Side-chain changes in an antibody Fv against toxin CcdB

The target is the bacterial toxin CcdB: MSRLNVFKNPDGAGYLLDVQADLLDHLNTRVVVPLLPLNDAPLPAKTLNPVFELEGESVAMVTQFLAAVPASLLRTPVTTLEARRGDITAALDLLFHGF

The starting Fv has a heavy chain (HC) and a light chain (LC), each numbered sequentially: VH: EVQLVESGGGLVQPGGSLRLSCAASGFELSDHNINWVRQAPGKGLEWVGEISRKLAGSTTHYAESVKGRFTISRDDSKNSLYLQMNSLKTEDTAVYYCARLRNPMPSGGDPDEPKSPWGQGTTVTVSS VL: DIVMTQTPLSLSVTPGQPASISCKSSQSLVKFFGKSSLNWVLQKPGQSPQRLIYEASTRDSGVPDRFSGSGSGTDFTLKISRVEAEDVGVYYCMQTRKGATFGQGTKLEIK

This is the structural model for those sequences.
């Protein structure tokens, strides 16, 4: 399963969180959300921007910055955030549904 | 309306100490990465150091030229930043600015988030 | 440390003529989604520095559109399409990828 895998940003700081459904794994793009170091992130909003610990660093999920990237950028995951699925789902629901 | 104001500059002998202050208004210092930058007479801008936003642990980083001699601190109750300068040398003679240099990526809805205020500067002269 | 190198170090420009300043970094300044942590700062005579451009190409509020920034990664350019008398001062490129580092400055004068 590739959903909720975390990848290093190949061109910069932070990480990419894959939020695209596994049913759509054959598309040549993936929808990702940036996980930015707290020094680089906008001030995190409570539900919209959950904070995670990755590789000894605090990062914010900047949900409002989601984007499509070429699937070829998402090669070797660093980790998964499956254990935090509830927080991620709540952030996406807030973005798209307001609740 | 965001504003930074430095104070505490003056004349000091080599080997002496001085503490600079930077007062912020119109925003919370603890929400931002704040920097000290200096400019020697007739020279360019030189980064001195940074304190990270409170959320990121308020960690400090310094240029090699001042590491071990200068200490940055923040007092959240006074919305003020400090630069403690010890073991001062003649090459530390400069105008010292506090500034918001490193912006987080904008949240998209806050027109004030990308602002980069600089103070007016305070002059430090290290001379015998 | 990230080293920033500016060229030229001084410019004399006839009013109405274009100006161009180059900045190179020793390391990639790309932060996220292709955005580069490169800023252009102007210090007018007798004034504090002020930022003109951030993220390589985004003008700050109130900056005239005759100023444009371009480039990505390690190579950046500031262009002034038609120099005016109010544009005199020293221009610095500044990286904010890791701490901050300034270029040497480019002094712009009117000829």
């Amino acid at each position: 399963m590739s959903r909720l895998n975390v990848f290093k940003n190949p061109d910069g700081a932070g990480y990419l969180l894959d939020v695209q459904a596994d049913l759509l794994d054959h598309l040549n793009t993936r929808v990702v959300v940036p996980l930015l170091p707290l020094n680089d992130a906008p001030l995190p909003a409570k539900t919209l921007n959950p904070v995670f610990e990755l590789e000894g660093e605090s990062v914010a999920m900047v949900t409002q910055f989601l984007a499509a990237v070429p699937a070829s950028l998402l090669r070797t995951p660093v980790t998964t955030l499956e254990a935090r699925r509830g927080d991620i789902t709540a952030a996406l629901d807030l973005l798209f549904h307001g609740f | 309306e965001v504003q930074l104001v430095e104070s505490g500059g003056g004349l000091v002998q080599p080997g002496g100490s001085l503490r600079l202050s930077c007062a912020a208004s119109g925003f919370e210092l603890s929400d931002h990465n704040i920097n000290w930058v200096r400019q020697a007479p007739g020279k360019g801008l030189e980064w001195v150091g940074e304190i990270s936003r409170k959320l990121a642990g308020s960690t400090t980083h310094y240029a090699e030229s001042v590491k071990g001699r200068f200490t940055i601190s923040r007092d959240d109750s006074k919305n003020s930043l400090y630069l403690q300068m010890n073991s001062l040398k003649t090459e530390d003679t400069a105008v010292y600015y506090c500034a918001r240099l490193r912006n987080p990526m904008p949240s998209g809805g806050d027109p004030d988030e990308p602002k980069s205020p600089w103070g007016q500067g305070t002059t430090v002269t290290v001379s015998s | 440390d990230i080293v920033m190198t500016q060229t030229p170090l001084s410019l004399s420009v006839t009013p109405g003529q274009p100006a161009s300043i180059s900045c190179k970094s020793s390391q990639s300044l790309v932060k996220f989604f292709g955005k580069s942590s490169l800023n252009w700062v102007l210090q007018k005579p007798g004034q504090s520095p002020q930022r003109l451009i951030y993220e390589a190409s985004t003008r700050d509020s109130g900056v005239p559109d005759r100023f444009s920034g371009s480039g990505s990664g390690t190579d950046f350019t500031l262009k002034i399409s038609r120099v005016e008398a109010e544009d005199v001062g020293v221009y610095y490129c500044m990286q904010t990828r890791k701490g901050a580092t300034f270029g040497q400055g480019t002094k712009l004068e009117i000829k």

All structures and outcomes here are computed predictions, and none has been tested by experiment.

The first design makes the change LC R97Y in CDR-L3, where the arginine only grazes target loop residues G12 and A13. It ranks better than the start and becomes the baseline, the best design so far, on which further changes are made. The tyrosine touches the same pair just as lightly, while LC F32 loses its contacts with target N9 and L16. These contacts do not explain the gain.

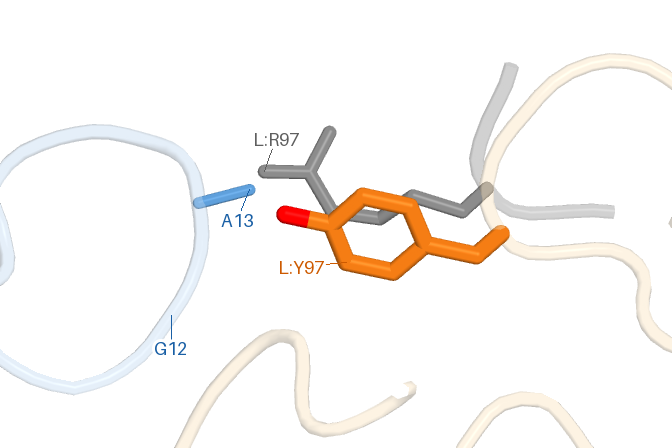
LC R97Y beside target G12 and A13, with the old side chain in gray, the new one in orange and target residues in blue. Each close-up shows one of several predicted models, with close polar atoms joined by dashes; only those that persist from model to model count as bonds in the text.

HC M105V alters a CDR-H3 methionine that lies against target L36, P42 and F65 and shares a backbone hydrogen bond with target D40. The change is predicted to stabilize the complex and is carried forward. Valine gives up P42 but keeps the other contacts, and LC F32 now reaches target P37. A compact, branched side chain may cover this hydrophobic patch at less cost in flexibility than methionine.

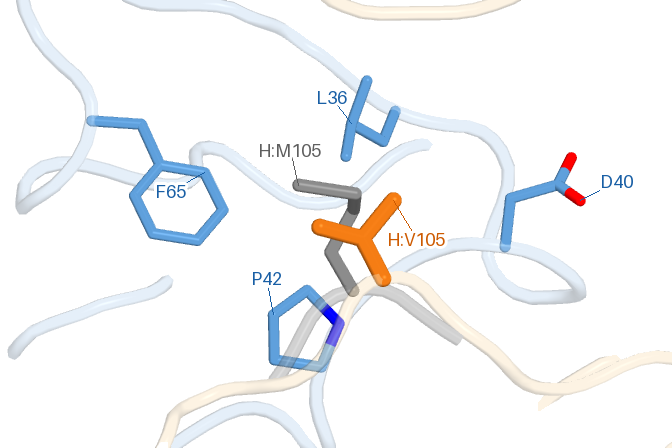
HC M105V with target L36, D40, P42 and F65.

One position earlier, HC P104N replaces a proline that rests on target D40. This design ranks worse, so the proline stays. Asparagine brushes target N39, D40, A41 and P42 without settling against any of them. The proline ring probably both supplies a contact and restrains the loop beside the backbone hydrogen bond of HC V105.

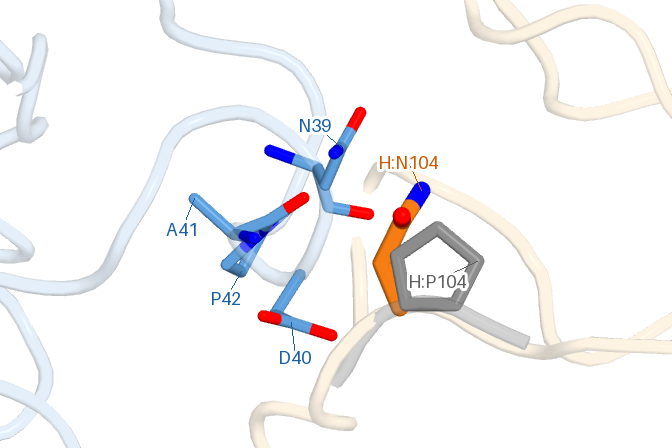
HC P104N with target N39, D40, A41 and P42.

In CDR-H2, HC A56Q lengthens an alanine that sits against target L38 and N39. The result is a large predicted loss, and the baseline is unchanged. The Fv can no longer be placed reliably on the target, so the glutamine's contacts are unknown. One plausible reading is that a space suited to a methyl group cannot take a long polar side chain.

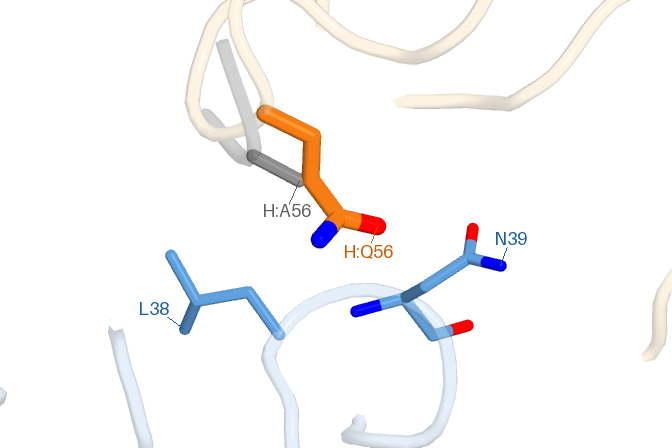
HC A56Q with target L38 and N39.

LC K31I changes a CDR-L1 lysine that forms a salt bridge with target D40 and meets target A13 through both packing and a backbone hydrogen bond. It is predicted to diminish binding sharply and is not kept. No dependable binding geometry emerges. Isoleucine cannot pair with the aspartate's charge, and its branching close to the main chain might also disturb the bond to A13.

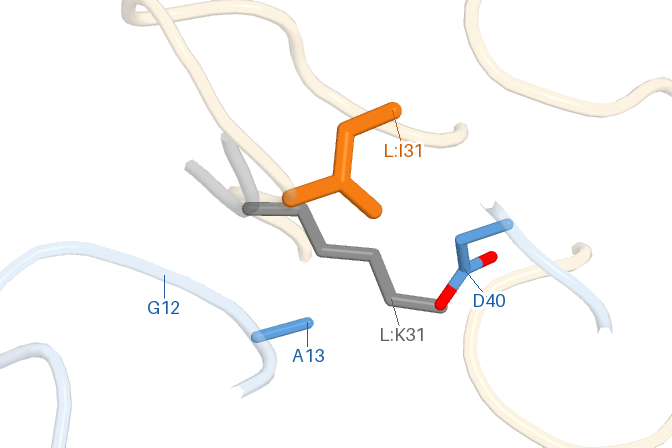
LC K31I with target G12, A13 and D40.

In the same loop, LC F33R replaces a phenylalanine that lies on target P34 and F65. The design ranks far worse than the baseline and is set aside. Its position on the target is uncertain, but the likely difficulty is that a flexible, charged side chain is a poor substitute for an aromatic ring against two nonpolar rings.

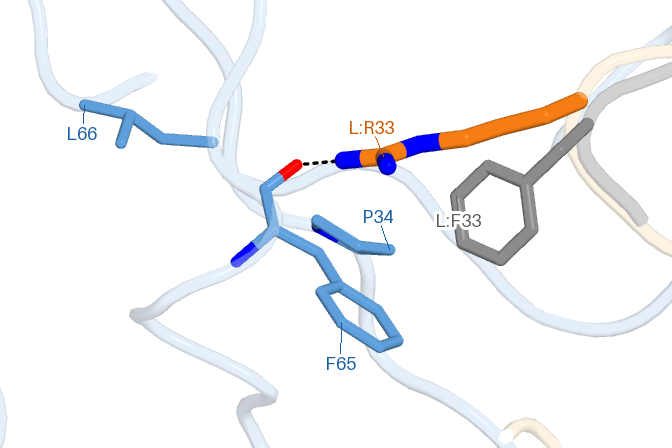
LC F33R with target P34, F65 and L66.

The next design combines HC R53E and HC S107Q. The CDR-H2 arginine hydrogen bonds to the backbone of target L38 and A41 and leans on N39, whereas the CDR-H3 serine only skims target P42. Together the changes are predicted to destabilize the complex severely, and neither is retained. The model yields no trustworthy arrangement. Glutamate cannot donate hydrogen bonds to backbone carbonyls and may be repelled by nearby target D40, which makes R53E the likelier cause, although the two changes are not separated.

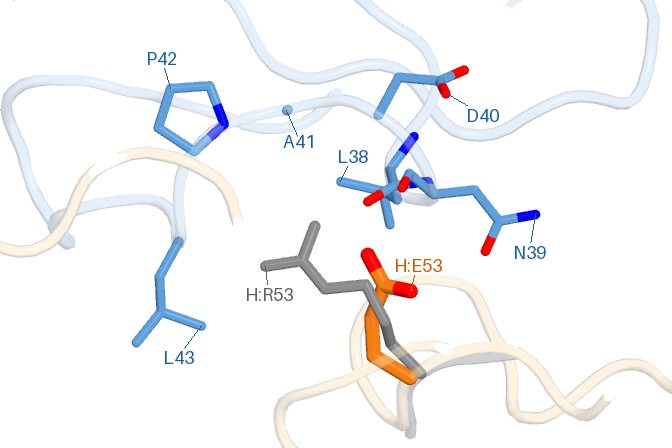
HC R53E, with the variant laid onto the earlier design's pose, beside target residues L38 to L43.

Another pair joins HC N33L in CDR-H1 with HC D110E in CDR-H3. The asparagine hydrogen bonds to the backbone of target N39, while the aspartate has no consistent target contact. This design brings a large predicted gain, and both changes enter the baseline. Leucine packs against N39, HC R53 gains a hydrogen bond to the N39 backbone, and HC E110 remains without a steady partner. Leucine may add close packing while the arginine takes over the polar role, but a contribution from D110E cannot be excluded.

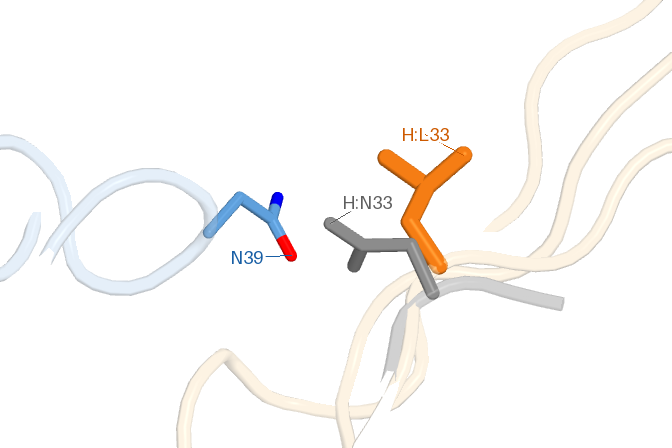
HC N33L with target N39.

HC V105R revisits the valine that contacts target L36 and F65 and bonds through its backbone to target D40. It ranks far worse, and valine remains. Arginine preserves the backbone bond and the contact with F65 but loses L36. Taken with the methionine result, this suggests that the site prefers a short nonpolar side chain, accepts a longer one less well, and is poorly suited to a long charged one.

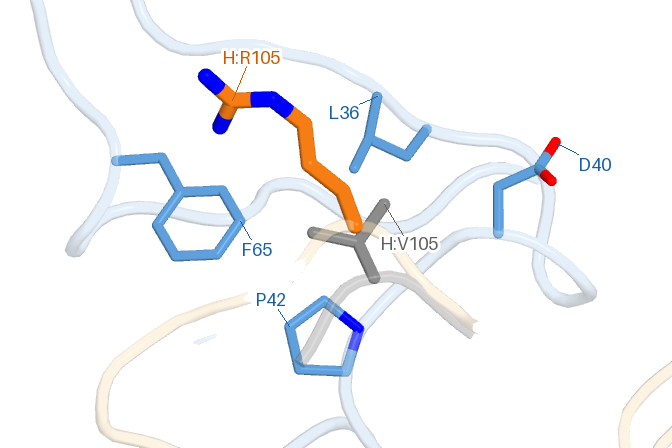
HC V105R with target L36, D40, P42 and F65.

LC T58N changes a CDR-L2 threonine that makes no lasting contact with the target. Predicted binding is essentially unchanged, and the baseline keeps threonine. Asparagine does not engage the target either, as might be expected of an exchange between small polar residues away from the interface.

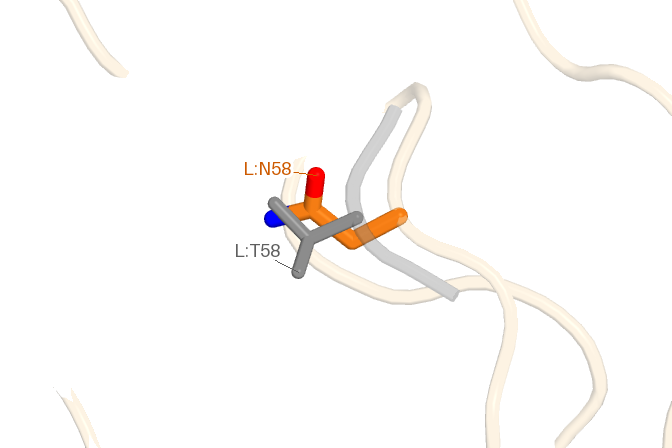
LC T58N, with no target residue close enough to be drawn.

HC L55V shortens a CDR-H2 leucine that rests against target L38. The design ranks about level with the baseline, which retains leucine. Valine touches target L43 instead, so one hydrophobic contact appears to compensate for the other.

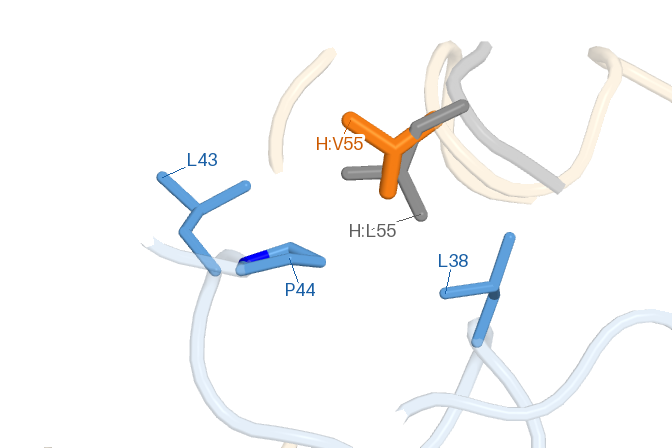
HC L55V with target L38, L43 and P44.

HC R102D reverses the charge of a CDR-H3 arginine that forms a salt bridge with target D40. The change is predicted to diminish binding greatly and is dropped. The modelled complex is too uncertain for contacts to be assigned. Most likely, an attraction to D40 has become a repulsion between two carboxylates.

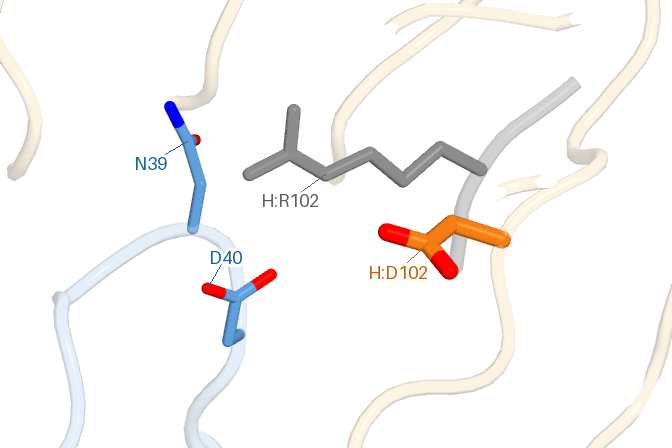
HC R102D with target N39 and D40.

Further along CDR-H3, HC E113Y replaces a glutamate with no persistent target contact. It is predicted to boost binding and joins the baseline. Tyrosine has no such contact either, so the interface offers no direct explanation. An effect on loop shape, or the removal of a negative charge, is possible.

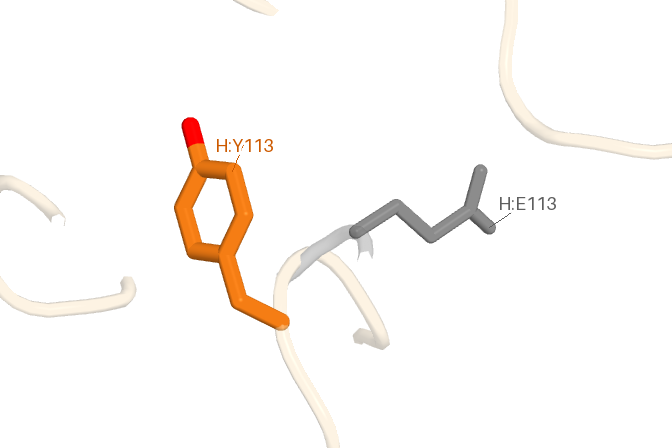
HC E113Y, with no target residue close enough to be drawn.

HC L33N and HC G108D are made together, restoring asparagine where leucine packs against target N39 and replacing a CDR-H3 glycine that has no regular target partner. The predicted loss is large, and the baseline stands. Asparagine recovers its hydrogen bond to the N39 backbone, HC R53 loses its own, and HC D108 finds no steady contact. This mirrors the earlier gain even though HC E110 is still present, which supports a preference for leucine at HC position 33. The evidence is not decisive, since G108D could itself strain the loop or add an unfavorable charge.

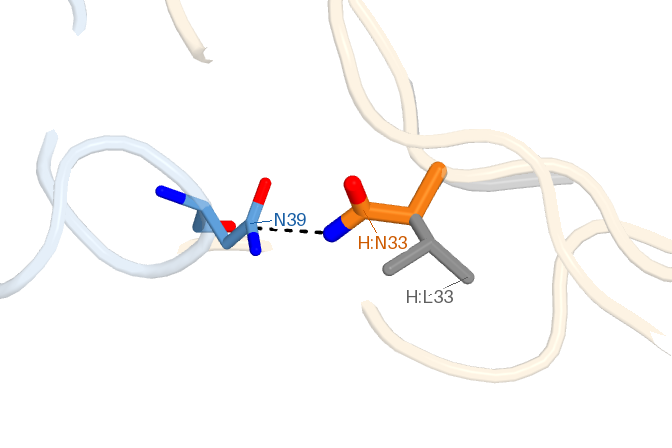
HC L33N with target N39.

LC F32M changes a CDR-L1 phenylalanine that nestles among target A13, L36, P37 and D40. It is predicted to destabilize the complex strongly and is not adopted. Methionine holds on to L36 and D40 but loses A13 and P37, probably because a narrow chain cannot span the surface covered by a flat ring.

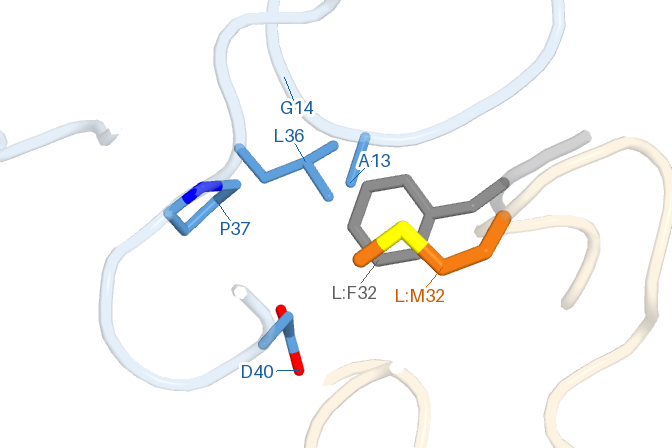
LC F32M with target A13, G14, L36, P37 and D40.

The best design overall carries LC R97Y with HC N33L, M105V, D110E and E113Y. It ranks far better than the start, and its interface is predicted with confidence. Its sequence is: VH: EVQLVESGGGLVQPGGSLRLSCAASGFELSDHLINWVRQAPGKGLEWVGEISRKLAGSTTHYAESVKGRFTISRDDSKNSLYLQMNSLKTEDTAVYYCARLRNPVPSGGEPDYPKSPWGQGTTVTVSS VL: DIVMTQTPLSLSVTPGQPASISCKSSQSLVKFFGKSSLNWVLQKPGQSPQRLIYEASTRDSGVPDRFSGSGSGTDFTLKISRVEAEDVGVYYCMQTYKGATFGQGTKLEIK

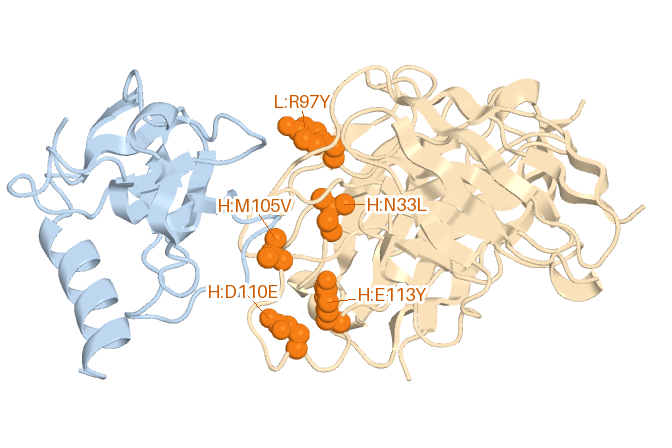
The whole final complex, with the target in pale blue, the Fv in pale orange and side chains that differ from the start as orange spheres.

The predictions favor a binder that meets the target loop around D40 with positive charge and hydrogen bond donors. HC R102 and LC K31 form salt bridges with D40, while HC R53 bonds to the backbone of target L38, N39 and A41. Beside them, the preferred side chains are nonpolar: a small alanine at HC 56, proline at HC 104 and, on the evidence of paired changes, leucine at HC 33. The hydrophobic surface formed by target P34, L36, P37 and F65 is best served by aromatic rings at LC 32 and 33 and a compact valine at HC 105. Tyrosines at LC 97 and HC 113 are also favored, for reasons the contacts do not reveal, and HC 55 and LC 58 tolerate the conservative changes tried. The predictions argue against removing or reversing the positive charges around target D40, placing arginine on the hydrophobic surface, crowding HC 56, or trading the ring at LC 32 for a slimmer side chain.